# Mutating a nanobody against EndoA

The target is the endoribonuclease EndoA from Bacillus subtilis: MIVKRGDVYFADLSPVVGSEQGGVRPVLVIQNDIGNRFSPTAIVAAITAQIQKAKLPTHVEIDAKRYGFERDSVILLEQIRTIDKQRLTDKITHLDDEMMDKVDEALQISLALIDF

The starting nanobody is: EVQLLESGGGEVQPGGSLRLSCAASGFTVSSLPMSWYRQAPGKQREWVSTIYVGGIADYAESVKGRFTISRDNAKNTLYLQMSSLRAEDTAVYYCATFEVLYRDGEWKPRKYWGQGTLVTVKP

Modelled complex:
Amino acid sequence: MIVKRGDVYFADLSPVVGSEQGGVRPVLVIQNDIGNRFSPTAIVAAITAQIQKAKLPTHVEIDAKRYGFERDSVILLEQIRTIDKQRLTDKITHLDDEMMDKVDEALQISLALIDF
Amino acid sequence: EVQLLESGGGEVQPGGSLRLSCAASGFTVSSLPMSWYRQAPGKQREWVSTIYVGGIADYAESVKGRFTISRDNAKNTLYLQMSSLRAEDTAVYYCATFEVLYRDGEWKPRKYWGQGTLVTVKP
Repeated sequence: MIVKRGDVYFADLSPVVGSEQGGVRPVLVIQNDIGNRFSPTAIVAAITAQIQKAKLPTHVEIDAKRYGFERDSVILLEQIRTIDKQRLTDKITHLDDEMMDKVDEALQISLALIDF
Repeated sequence: EVQLLESGGGEVQPGGSLRLSCAASGFTVSSLPMSWYRQAPGKQREWVSTIYVGGIADYAESVKGRFTISRDNAKNTLYLQMSSLRAEDTAVYYCATFEVLYRDGEWKPRKYWGQGTLVTVKP
């Protein structure tokens, strides 16, 4: 399986503990494409259904209409995880460059690489 | 019920052109992102191109500049215009769309694939 940074897949993130985002859900591939090509694992961020406006600078809103989501959703760049590629099932979509620019900024904030 | 039916595949010489069509029913082609995928014999299915709601298109690096995705809303049809075809473009081409549903706290993917149309680039 070859995945690309910016791909959105369905993945089963269970089991989880506490406030970790689990279950079968969309995930965003955030690992660089060299790692995506050569590693058996991928690094992903969880996506959740938007129940309120984005609360943190690590949250990136997904335009539901643009990407085929029934409900507005949020990428949680503070909920990042390394998973085996076997947990990935179907590719749903791919985020465009404008969206990935926002993801890049949120990742830097989440990992304390820049101030917010 | 969502249905996707590809057509336009066939044999073509290297450097030639083909236009693939995907007739959609059960939804409007402008209301969901629409994609082309392909699968060569013995290979995994690979993404080729997507046209998003709003009309922006994206392409796999291997086809940029040679393939153009488009749609005709009046005919409810997705197209892939292929040019400068090469032997490595030989594959079954699939039209696809996906919905991401969220109901009662559960995520539900809805995946729709066509049956595929064969493109063969011959020597």

Every structure and every effect on binding here is computed, not measured. Residues are numbered sequentially along each chain, without an antibody numbering scheme.

Most starting contacts come from CDR3. Its W107 lies against a patch that includes target F10, P26 and F69, while V100 touches target F10, F69 and I92 and forms backbone hydrogen bonds with target G68 and E70. Nanobody R103 and K111 make salt bridges to target E70 and D90, respectively. In CDR2, Y52 and V53 rest on the target helix at K65 to Y67.

## Round 1: Y52F and V53A

Together, Y52F and V53A are predicted to leave binding about the same, so the parent sequence, the best design so far, stays. Lacking a hydroxyl, F52 loses the hydrogen bond to the target H94 backbone but touches target Y67 and H94. A53 gives up target K65 and gains a backbone hydrogen bond with target R66, which may compensate.

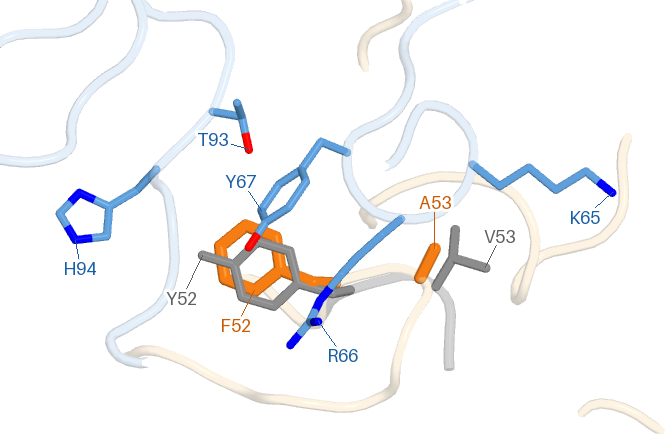
Y52F and V53A, with old side chains gray, new ones orange and target residues, including R66, Y67 and H94, blue. The close-ups each come from a single predicted structure, whose polar contacts are dashed; only those that persist from model to model count as bonds in the text.

## Round 2: Y52F and G54N

Pairing Y52F with G54N is predicted to improve binding, and both enter the parent sequence. Glycine had no steady contact, whereas N54 meets target Y67 and hydrogen-bonds to the target H94 backbone, as Y52 did. F52 now lies along target K91, I92 and T93. Asparagine seems to take over the polar role, freeing the ring to cover this strand.

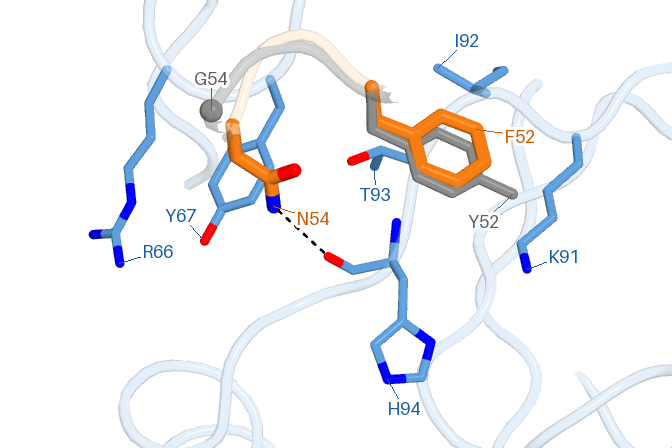
Y52F and G54N near target Y67 and K91 to H94, with the old binder laid onto the new pose.

## Round 3: D58E and V100F

With D58E and V100F, the nanobody is slightly less likely to bind, by the model, and neither is kept. E58 preserves the salt bridge to target K91 but approaches the like-charged target D7. F100 adds target P26 to valine's contacts, yet loses the backbone hydrogen bond with target E70. Either cost could be responsible.

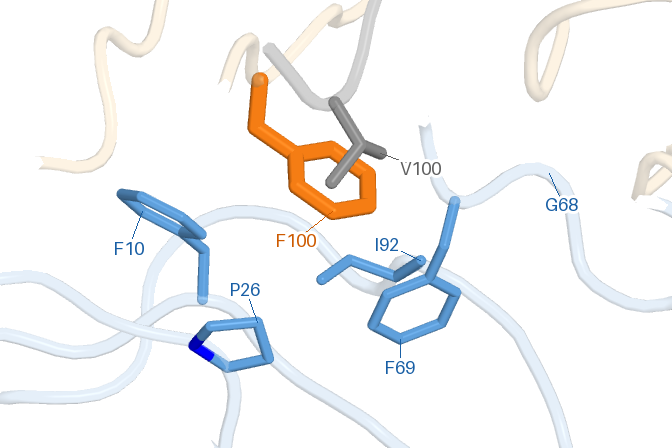
V100F among target F10, P26, F69 and I92.

## Round 4: V53A and V100L

V53A plus V100L is predicted to impair binding, so the parent sequence stands. A53 retains target Y67 but no longer reaches R66 or G68. L100 still meets target F10 and I92, while losing target F69 and the backbone bond to E70. The loss may come from either site.

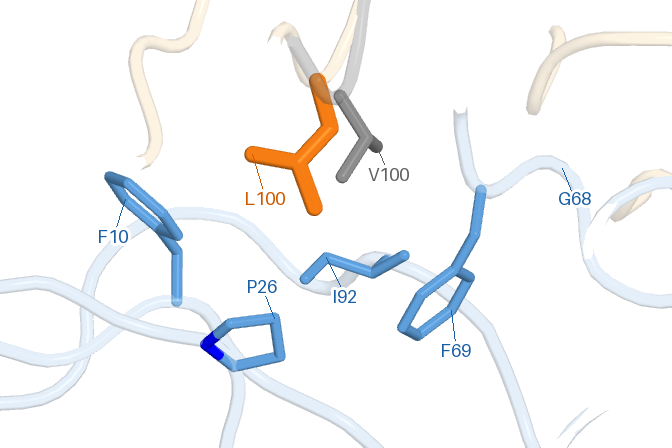
V100L beside target F10, F69 and I92.

## Round 5: Y102W

Y102W is predicted to be harmful and is dropped. Like tyrosine, tryptophan touches target A49 and R71 and makes a backbone hydrogen bond to target E70. Nanobody F98 loses touch with target F10, but the contacts offer no clear explanation.

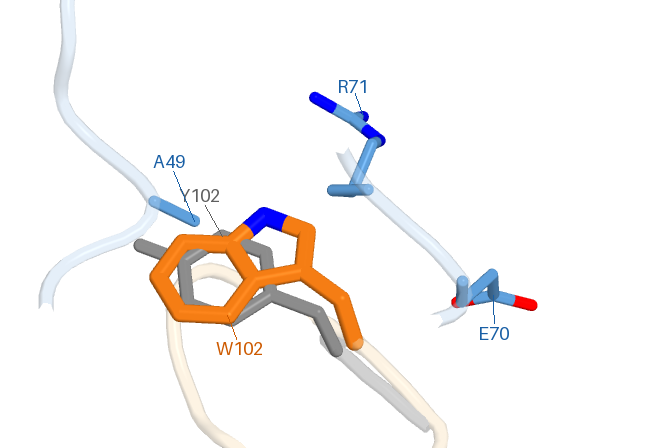
Y102W next to target A49, E70 and R71.

## Round 6: W107D

The mutation W107D is predicted to diminish binding, leaving the parent sequence unchanged. Tryptophan covered target F10, V24, R25, P26, A49 and F69, of which aspartate only grazes V24. Nanobody Y102 also loses its hydrogen bond to target E70. A short, charged side chain probably suits this largely nonpolar patch poorly.

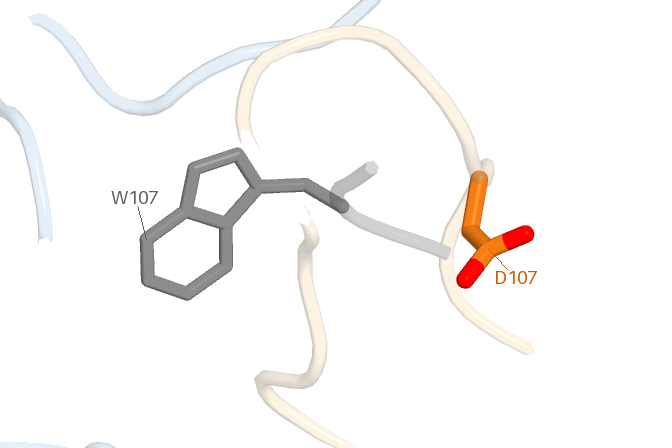
W107D, with the old binder laid onto the new pose and no target residue close enough to draw.

## Round 7: W107F

W107F is predicted to boost binding and joins the parent sequence. Phenylalanine keeps target R25, P26, A49 and F69, and trades target F10 and V24 for I47 and T48. Taken with the aspartate result, this suggests that the patch favors a nonpolar ring, and that the smaller ring fits better.

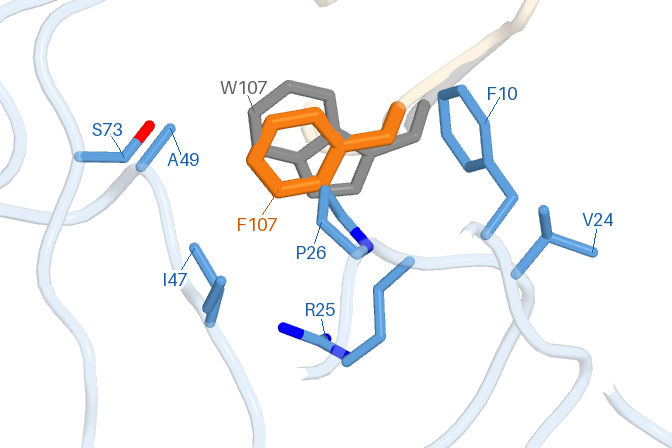
W107F amid target F10, R25, P26, I47 and A49.

## Round 8: F52Y and V100N

By the model, F52Y and V100N make the design less likely to bind, and both are discarded. Y52 touches the same target residues as phenylalanine. N100 keeps only target F10, losing F69, I92 and the backbone bond to E70. A polar amide among hydrophobic neighbors is a plausible cause, though it is not tested alone.

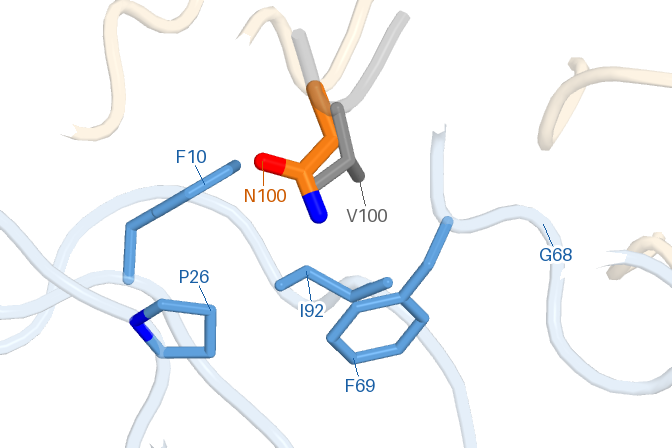
V100N with target F10, F69 and I92.

## Round 9: F52Y and V53A

Combining F52Y with V53A is predicted to be harmful, so neither carries forward. Y52 keeps the strand contacts and adds a hydrogen bond to target K91. A53 loses target R66 and G68, while nanobody N54 gains a backbone bond with that arginine. The contacts do not readily explain the result, and new hydrogen bonds evidently guarantee no gain.

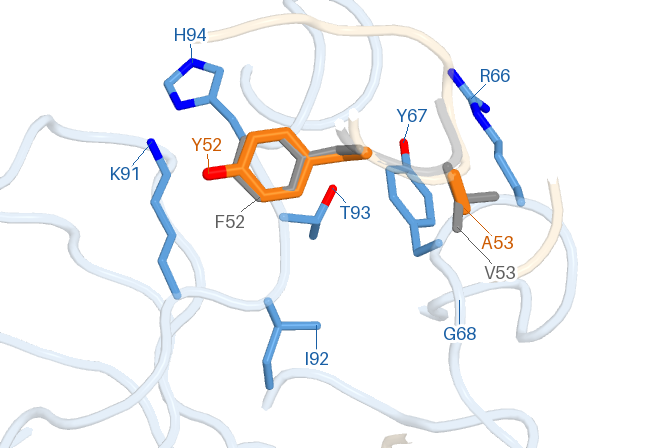
F52Y and V53A near target R66 to G68 and K91 to H94.

## Round 10: D58E and P109I

D58E and P109I together are predicted to be helpful, giving a new parent sequence. E58 again keeps the salt bridge to target K91 while nearing target D7. Proline touched target F10, and I109 reaches both F10 and D90. Nanobody F107 gains target F10 and loses F69. Isoleucine's greater reach may help, but its share is not isolated.

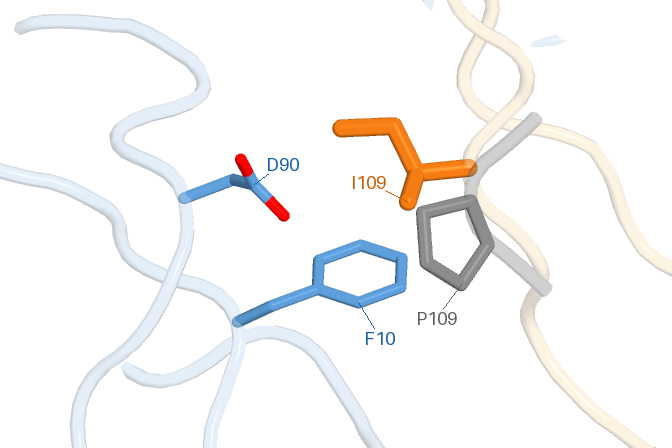
P109I beside target F10 and D90.

## Round 11: V53A, F98L and K108I

The trio V53A, F98L and K108I is predicted to improve binding, and all are kept. A53 retains only target Y67, L98 gives up target I92, and position 108 merely brushes target F10 before and after. Elsewhere, nanobody F52, N54 and F107 gain target H94, R66 and F69, respectively. The benefit may be indirect, with neighboring residues settling closer.

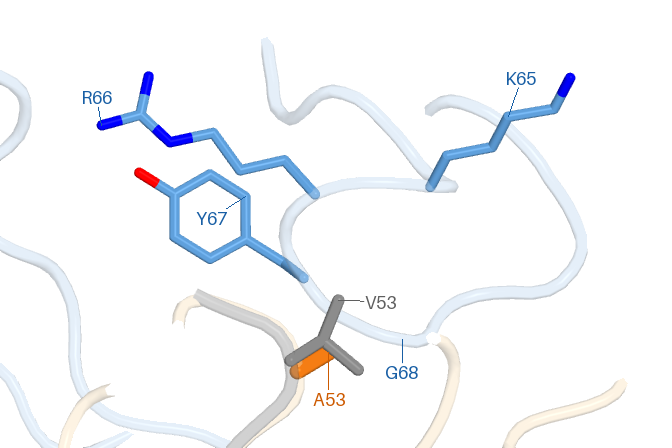
V53A alongside target K65 to G68.

## Round 12: N54Q and V100Y

N54Q with V100Y is predicted to diminish binding greatly, and the parent sequence holds. The longer Q54 keeps target Y67 and H94 and adds a hydrogen bond to T93, but loses target R66, backbone bond included. Y100 gains target F10 at the expense of I92 and the backbone bond to E70. Extra bulk may unseat both loops.

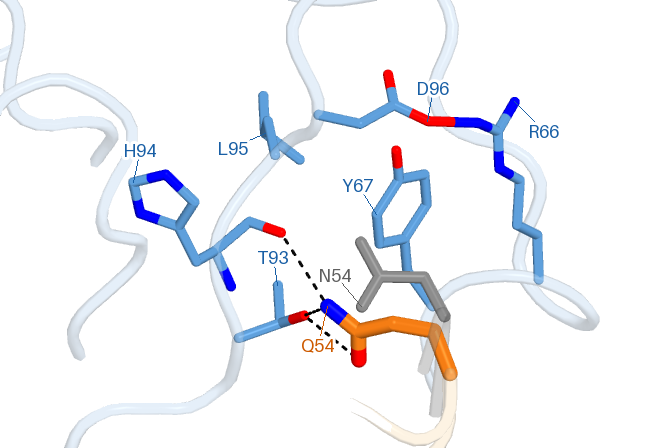
N54Q near target R66, Y67, T93 and H94.

## Round 13: A53V, V100L and I108R

A53V, V100L and I108R are predicted to be harmless as a group, but bring no clear gain and are not adopted. V53 recovers target R66 and G68, and R108 stays peripheral. L100 adds target F10 and P26, this time preserving the backbone bond to E70. Losses elsewhere, such as nanobody F107 parting from target F69, may offset these additions.

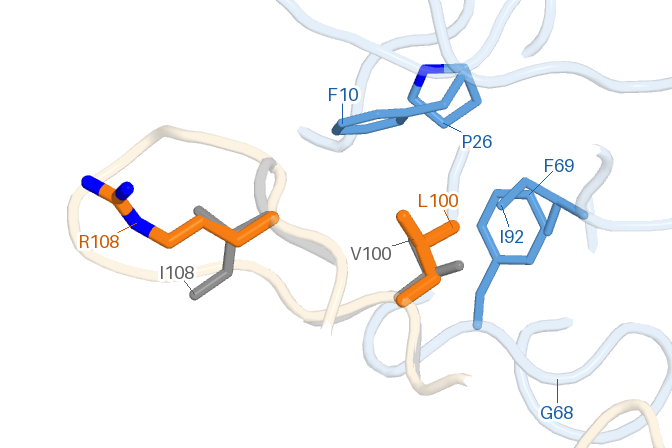
V100L and I108R with target F10, P26, F69 and I92.

## Round 14: A53Y

A53Y makes the nanobody far less likely to bind, by the model, and is rejected. Tyrosine touches target Y67, just as alanine did. However, nanobody F52 loses target I92 and H94, and nanobody N54 loses its backbone bond with target R66. The large ring probably displaces CDR2.

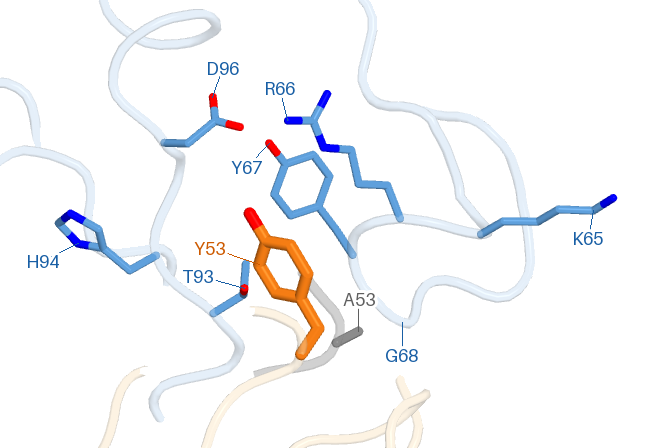
A53Y near target R66, Y67 and H94.

## The resulting design

The best design comes from round 11 and carries Y52F, V53A, G54N, D58E, F98L, W107F, K108I and P109I. By the model, it is far more likely to bind than the starting nanobody, and its interface is predicted with confidence.

Its sequence is: EVQLLESGGGEVQPGGSLRLSCAASGFTVSSLPMSWYRQAPGKQREWVSTIFANGIAEYAESVKGRFTISRDNAKNTLYLQMSSLRAEDTAVYYCATLEVLYRDGEFIIRKYWGQGTLVTVKP

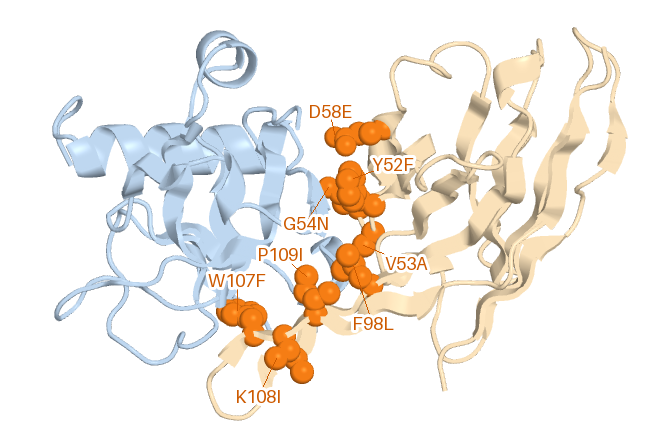
The whole final complex, with EndoA pale blue, the nanobody pale orange and side chains that differ from the start as orange spheres.

## What EndoA wants from a binder

In CDR3, the predictions favor phenylalanine at 107 against the patch around target P26, A49 and F69, and tyrosine over tryptophan at 102. Both preferences rest on single mutations. They also appear to favor valine at 100: every variant that loses this position's backbone bond to target E70 fares worse, though each carries another mutation. Nanobody I109, adopted alongside E58, covers target F10 and D90.

In CDR2, the predictions favor F52 on the target strand around I92, paired with N54 bonding to the target backbone, and a small alanine or valine between them. Nanobody E58, R103 and K111 complete the interface with salt bridges to target K91, E70 and D90, respectively.

The predictions argue against a bulky ring at nanobody position 53, aspartate at 107 and, less certainly, polar or aromatic side chains at 100.